Designing a nanobody against a DUF2461 domain-containing protein

A phenylalanine sits on a helix of the target, a DUF2461 domain-containing protein from a Rhodothermales bacterium, in a site that mixes nonpolar and charged side chains. The binder facing it is a nanobody of 122 residues.

Target sequence: MRINPETIAFITDLAANNDRDWFAAHRSRYDEALENVKAFGESLVSRMNRADDIERHRHYRIYRDVRFSKDKTPYNPRFGISLMRRKPHLRGSYFVDIEPAQTRVVVGFWGPNSADLALIRDHIDHEGDRFREVVENPELKLVYDRLSGDALKTAPRGYRQDHPHIDLLRHKQFLFRTSFTPAETLAPAFLEDLVFALSAIRPFFDHMSDVLAHDENGVRLY

Starting nanobody: QVQLVESGGGVVQAGGSLRLSCAASGSSQRFYVMAWYRQAPGNVRRLVAAIIRGQSHTNYEDSVRGRFTISRDNAENTVSLQMNSLKPEDTAIYYCNVVIFNPETLRKLHSWGQGTQVTVSS

Backbone model:
Amino acid sequence: MRINPETIAFITDLAANNDRDWFAAHRSRYDEALENVKAFGESLVSRMNRADDIERHRHYRIYRDVRFSKDKTPYNPRFGISLMRRKPHLRGSYFVDIEPAQTRVVVGFWGPNSADLALIRDHIDHEGDRFREVVENPELKLVYDRLSGDALKTAPRGYRQDHPHIDLLRHKQFLFRTSFTPAETLAPAFLEDLVFALSAIRPFFDHMSDVLAHDENGVRLY
Amino acid sequence: QVQLVESGGGVVQAGGSLRLSCAASGSSQRFYVMAWYRQAPGNVRRLVAAIIRGQSHTNYEDSVRGRFTISRDNAENTVSLQMNSLKPEDTAIYYCNVVIFNPETLRKLHSWGQGTQVTVSS
């Protein structure tokens, strides 16, 4: 299963001609590109589920909601796919965004709710060396750059600015990123290479799933 | 069974350059990752640079970024590390590493070379 050259060509042309008349004139190209990406997404989920448990996946809409935006371009010139692991036991999500100039891969935790974030911060507070060992795992470093995601500029409420792990405690998102070139995205090996990259996050996802499976007293929730 | 042979190590003055090379043999399987690690005395083995998916995606340890360049030749199954502006703290045994991926089981297998010494004198 491959990403077709016509799929990349379509979003490249859409980015350069982002208006409703152009899109209407090229609707059949969109329909074929979307069919290609949906078939690829099914293959991706099937391959991931040989060793993971993806409960559902989503294909992001091509249409932009521009009602409250200064940017009035009507379309997202990209195909996004998110994969959601089966809660409550498996935590973490995968995002694959096929763009004209790259395919972005983001894995992790975009916005833990307040209860989950409190559990993560409690874990960092008490076992921060262990958490750091996980996020600096050699398997992660082969594929992903360092831990990223939005973070507070100052200490979170209840934590000292001089905390040994204050850099980790400030995080509101826990994300790892990598990318593929257009040539890599179009290559016959892309699906296999993408599965390799996504599966490389498993040490972090396993750790976080365990952290979020226990309350602040260490009692297993499920 | 993959055999990895490193070469190009040696002694060099600070500010100098070396080029490490690693040839893989014994398998025609695709290597998903080719990488260099290093181990200084008394320390754990640490990633220096990795290249995946041909030659287009690279990761570097922060202390070598901009000084070291990893490259691979898929036809020759070789990976190279060009090391420029060498510093005494770059002194270590450098290890070649490859990763084979079983797409049916999602299992990853690392194979390691025996290592080559790099010594940077001040």

Residues are numbered sequentially along each chain, not by an antibody scheme. The phenylalanine is target F196, and at the start the binder meets it with Y32 and V33 from CDR1 and with V99, F101 and K108 from CDR3. The remaining binding loop, CDR2, lies by the target strand from T178 to F180 and the nearby E184. Every structure and binding effect here is a computational prediction, with no experimental measurement behind it. Each variant is made from the working design, the best one so far, and is compared with it.

1. Which binds the target more tightly, the S56->G variant or the starting design? The starting design is predicted to. Binder S56, in CDR2, rests against target E184 and forms a hydrogen bond with it, whereas glycine keeps no lasting contact with the target. A hydroxyl is a natural partner for a carboxylate, so its removal probably explains the loss, though added loop flexibility may also contribute. Serine stays.

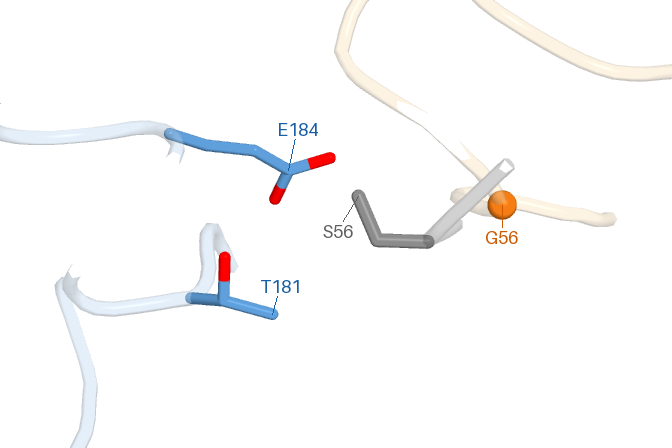
S56->G beside target T181 and E184, with the old side chain in gray, the new one in orange and the target's residues in blue. Each close-up shows one of several predicted models, with close polar atoms joined by dashes; the text follows the consensus of the predictions, so the two can differ.

2. Would F101->Y hurt how the binder sticks to the target? Yes, it is predicted to hurt a great deal. Binder F101, in CDR3, lies against target V195 and F196. Tyrosine still meets F196 and even forms a hydrogen bond with its backbone, but it trades V195 for target E192. Elsewhere, binder V99 loses target F196, and binder L106 loses target M48 and V195. Accommodating the hydroxyl seems to shift the ring and unsettle the nonpolar packing around it, at a cost that one hydrogen bond cannot repay. Phenylalanine is kept.

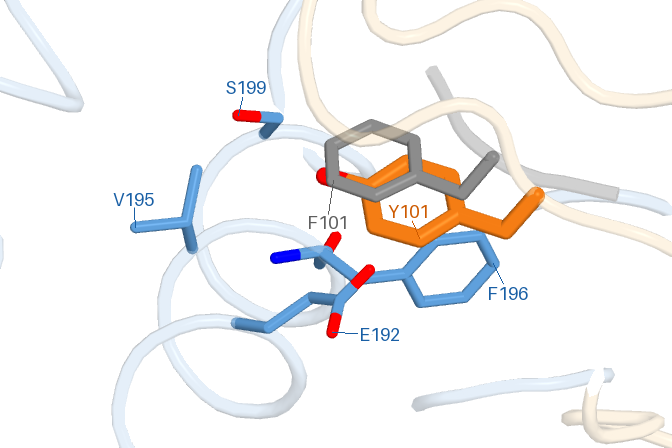
F101->Y with target E192, V195, F196 and S199.

3. Does the S56->T variant bind more tightly than the working design? No, it is expected to bind about as tightly. Threonine also carries a hydroxyl close to the backbone, and it preserves both the hydrogen bond and the packing with target E184. A salt bridge between binder framework residue D62 and target R146 disappears without an evident net cost. With nothing gained, the working design keeps S56.

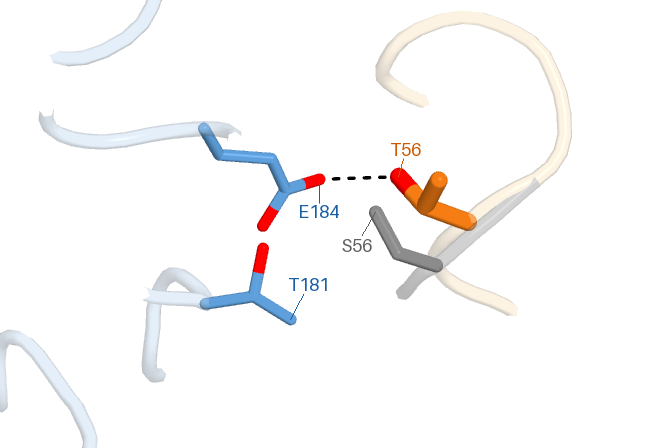
S56->T next to target T181 and E184.

4. Would V33->N count as an affinity-maturing substitution? No, it erodes the predicted affinity. Binder V33, in CDR1, sits against target L142 and F196, and asparagine touches the same pair. The variant even adds a hydrogen bond from binder R53 to target T178 and contact between binder F101 and target E192. The likely trouble is chemical: an amide placed between two nonpolar side chains gives up water and finds no polar partner in return. Valine remains.

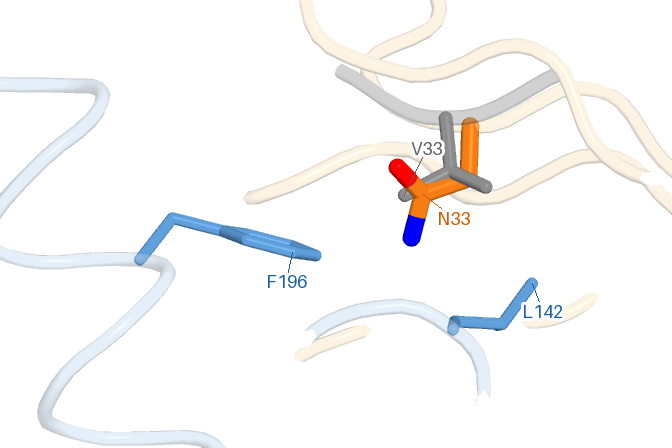
V33->N with target L142 and F196.

5. What does L106->S do to binding? It impairs it, by prediction. Binder L106, in CDR3, nestles among target M48, A51 and V195, while the short, polar serine only grazes A51. The hydrogen bond from binder K108 to target S199 goes too. Serine presumably leaves this hydrophobic patch poorly covered, and the substitution is dropped.

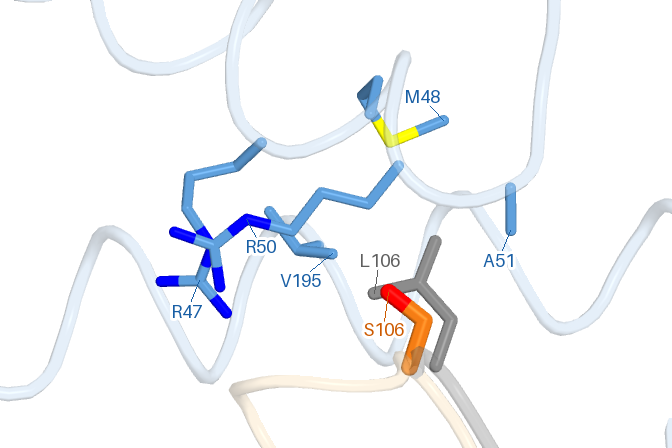
L106->S with target R47, M48, R50, A51 and V195.

6. If the E104->D variant were made, would it lose grip on the target? No, its modelled grip stays about the same. Binder E104, in CDR3, forms a salt bridge with target R50, and aspartate keeps it despite being one carbon shorter. Binder R53 gains a salt bridge with target E192, while binder V99 slips off target F196. Either acid appears to serve here, and E104 stays in place.

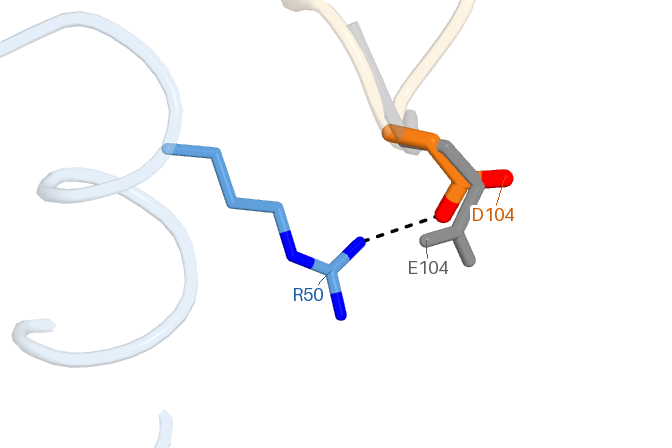
E104->D beside target R50.

7. Between the A35->L variant and the working design, which binds more tightly? The prediction favors the working design. Binder A35, in CDR1, only brushes target L142, and leucine makes fuller contact with it. However, binder framework residue L47 loses that same L142, binder D62 loses its salt bridge with target R146, and binder V99 loses target F196. The larger side chain may crowd an occupied space, gaining its contact at the expense of others. Alanine is retained.

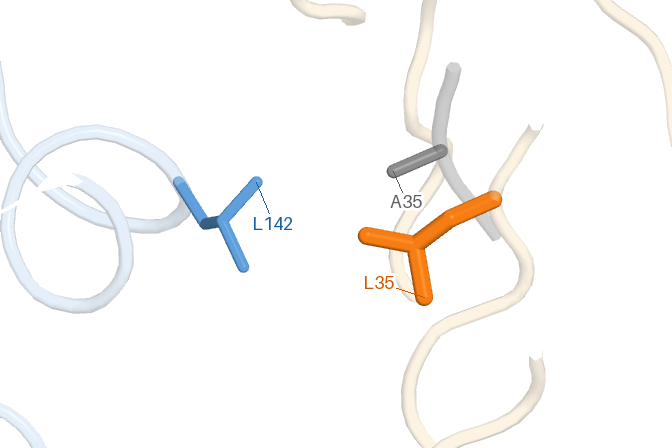
A35->L beside target L142.

8. Would L106->K weaken the binder's hold on the target? Yes, and the predicted loss is large. Where leucine fits against target M48, A51 and V195, the lysine variant yields no reliable bound arrangement, so its contacts cannot be described. Taken with the serine result, this suggests that the patch needs a nonpolar side chain, and that length is no substitute when it ends in a charge. Leucine stays.

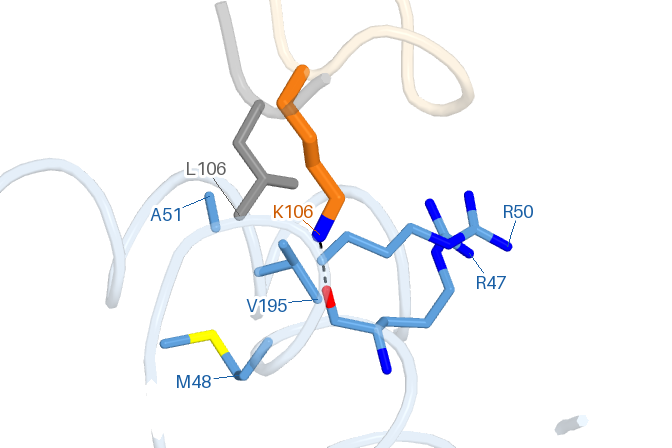
L106->K shown with target R47, M48, R50, A51 and V195.

9. Does the P103->L variant bind more tightly than the working design does? Yes, it is predicted to bind more tightly. At this CDR3 position, both residues lean on target E192 and use their backbone to form a hydrogen bond with target R50. Nearby, binder F101 gains contact with target S199, while binder K108 loses its hydrogen bond to S199 and binder V99 leaves target F196. These contacts do not clearly explain the gain, though removing proline's constraint may let the loop settle differently. L103 enters the working design.

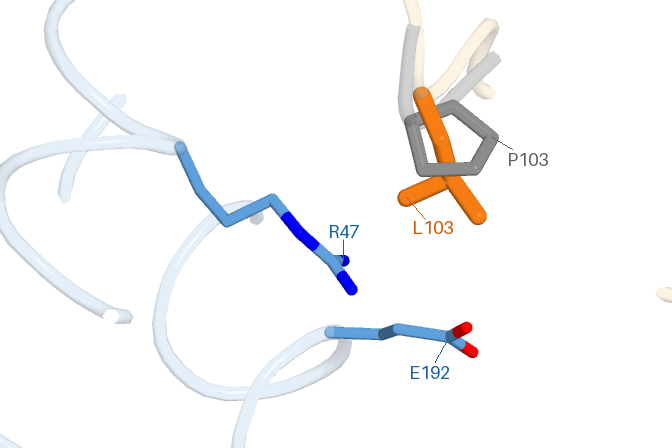
P103->L with target R47 and E192.

10. Is Q55->Y a substitution that matures affinity? No, computed affinity falls. In the current working design, binder Q55 in CDR2 forms hydrogen bonds with target T178 and the backbone of S179, and it lies against target F180. Tyrosine finds no stable contact, and binder F101 also loses target S199. A slim, flexible amide probably suits this strand better than a bulky ring does. Glutamine is kept.

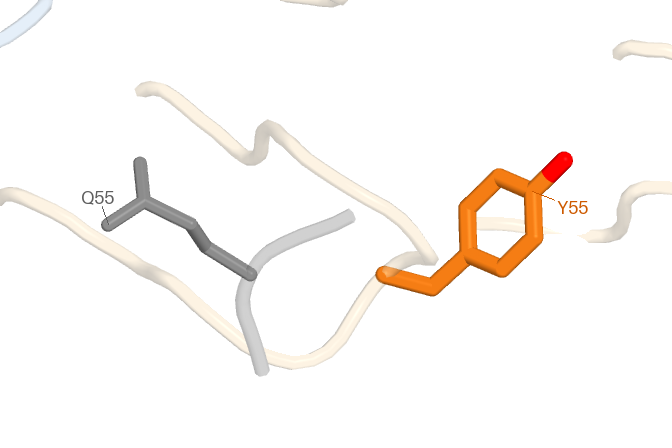
Q55->Y with the old binder laid onto the new pose, where no target residue is close enough to be drawn.

11. How does I52->M affect binding? It improves predicted binding. Binder I52, in CDR2, touches target L142, V143 and F196, and methionine keeps the last two while exchanging L142 for target F180. Around it, binder A50 now meets target L142, binder H57 forms a hydrogen bond with the backbone of target V143, and binder V99 returns to target F196. Binder Q55 gives up its contacts with the target strand, so these appear dispensable in this setting. The longer, unbranched methionine may fit the hydrophobic surface more easily and let its neighbors close in. M52 is carried forward with L103.

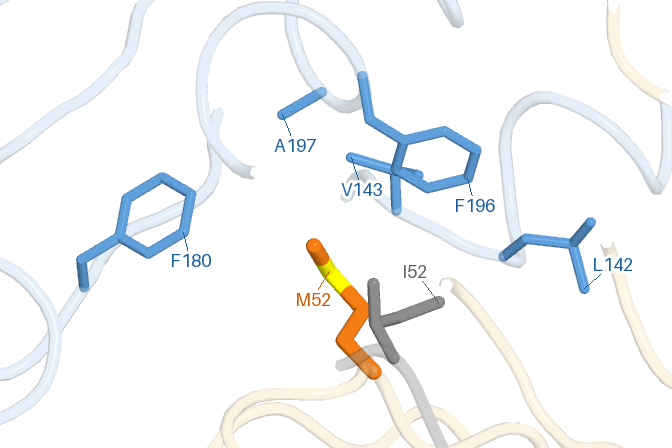
I52->M among target L142, V143, F180, F196 and A197.

12. Would the S56->Y variant lose grip on the target? Yes, its grip is expected to loosen. Binder S56 now forms hydrogen bonds with target E184 through both its side chain and its backbone. Tyrosine loses both and rests on target T181 instead. Together with glycine and threonine, this points to a need for a hydroxyl near the backbone, and tyrosine likely holds its own too far out. Serine again stays.

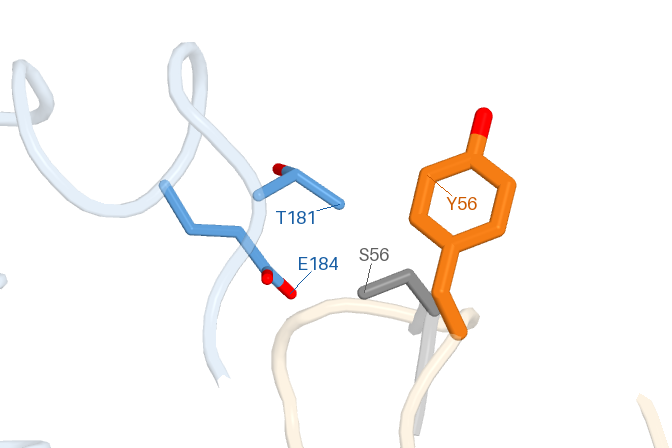
S56->Y with target T181 and E184.

13. Which holds the target more tightly, the N59->Q variant or the working design? Neither, as the two look equivalent in the prediction. Binder N59, in CDR2, lies against target K141 and forms a hydrogen bond with its backbone. Glutamine only skims the target stretch from K141 to D145. Since that loss has no clear cost, the hydrogen bond may be worth little more than one made with water. The working design keeps N59.

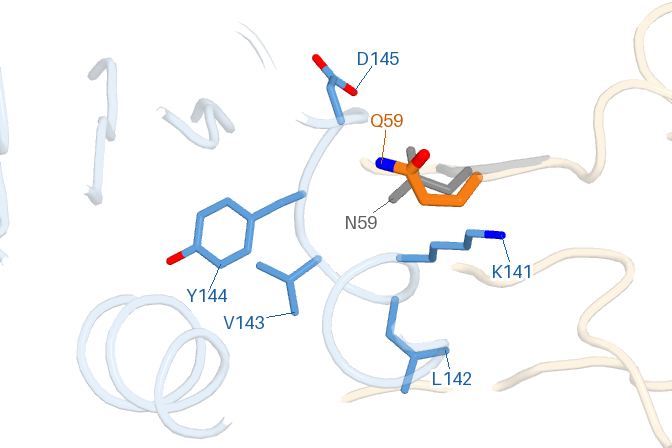
N59->Q along target K141, L142, V143, Y144 and D145.

14. Would H57->F hurt how the binder sticks to the target? No, it is actually predicted to help. Binder H57, in CDR2, touches target V143 and T178 and forms hydrogen bonds with T178 and the V143 backbone. Phenylalanine gives up those bonds, stays against both residues and adds target Y144. A slightly larger, nonpolar ring plausibly covers this surface better and costs less to take out of water. F57 joins M52 and L103 in the working design.

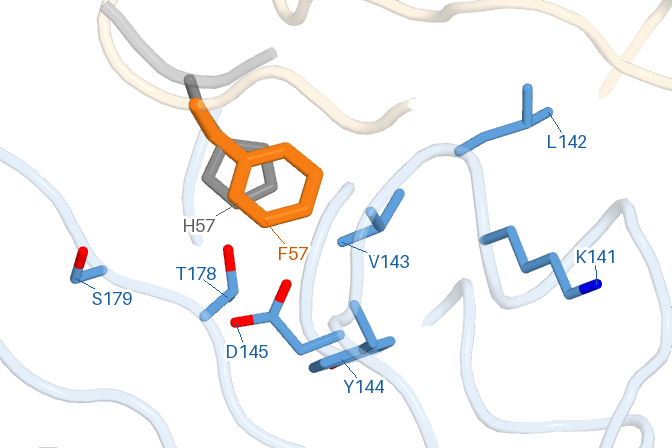
H57->F with target residues including V143, Y144 and T178.

15. Does the G54->S variant bind more tightly than the working design? No, its predicted binding is about the same. Binder G54, in CDR2, hardly reaches target E184, whereas serine lies against target F180 and E184 and forms a hydrogen bond with target D193. The backbone of binder Q55 also gains a hydrogen bond to E184. In exchange, binder M52 loses target F180 and binder F57 loses target T178. The gains and losses may simply cancel, and glycine remains.

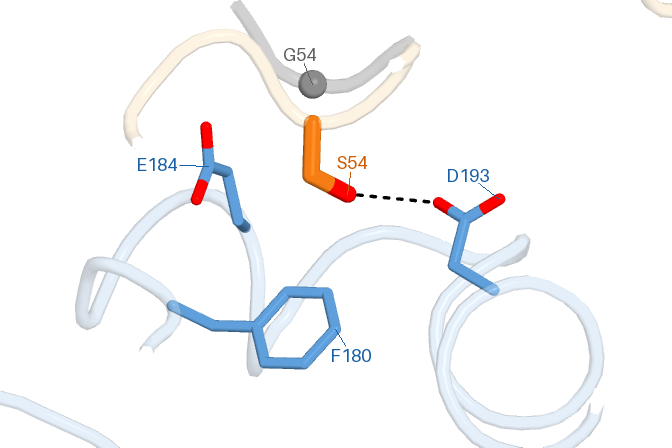
G54->S with target F180, E184 and D193.

The best design overall is I52->M/H57->F/P103->L. It is predicted to bind far better than the starting nanobody, and its interface is modelled with confidence.

Final sequence: QVQLVESGGGVVQAGGSLRLSCAASGSSQRFYVMAWYRQAPGNVRRLVAAIMRGQSFTNYEDSVRGRFTISRDNAENTVSLQMNSLKPEDTAIYYCNVVIFNLETLRKLHSWGQGTQVTVSS

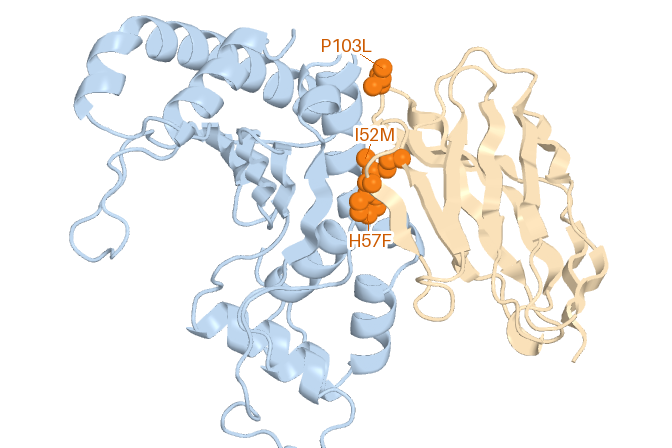
The whole final complex, with the target in pale blue, the binder in pale orange and the side chains of I52->M/H57->F/P103->L as orange spheres.

For this target, the predictions favor well-fitted nonpolar side chains across the middle of the site. Binder Y32, V33, V99, F101 and K108 surround target F196, while binder V33, L47 and A50 cover target L142. The largest predicted losses come at binder positions 101 and 106, which favor phenylalanine against target V195 and F196, and leucine against target M48, A51 and V195. In CDR2, the preference is for a flexible methionine at 52, against target V143 and F180, and a nonpolar aromatic ring at 57, against target V143, Y144 and T178. Leucine is favored over proline at binder position 103, for reasons the contacts leave open.

Among the polar contacts, the predictions favor a small hydroxyl side chain, serine or threonine, at binder position 56 to pair with target E184. Either acid at binder position 104 can meet target R50, and positions 54 and 59 tolerate the modest changes tried. They disfavor the more polar replacements at binder positions 33, 101 and 106, extra bulk at 35, tyrosine at 55 or 56, and glycine at 56. An added contact is no promise of tighter predicted binding, especially when it comes at the expense of hydrophobic packing already in place.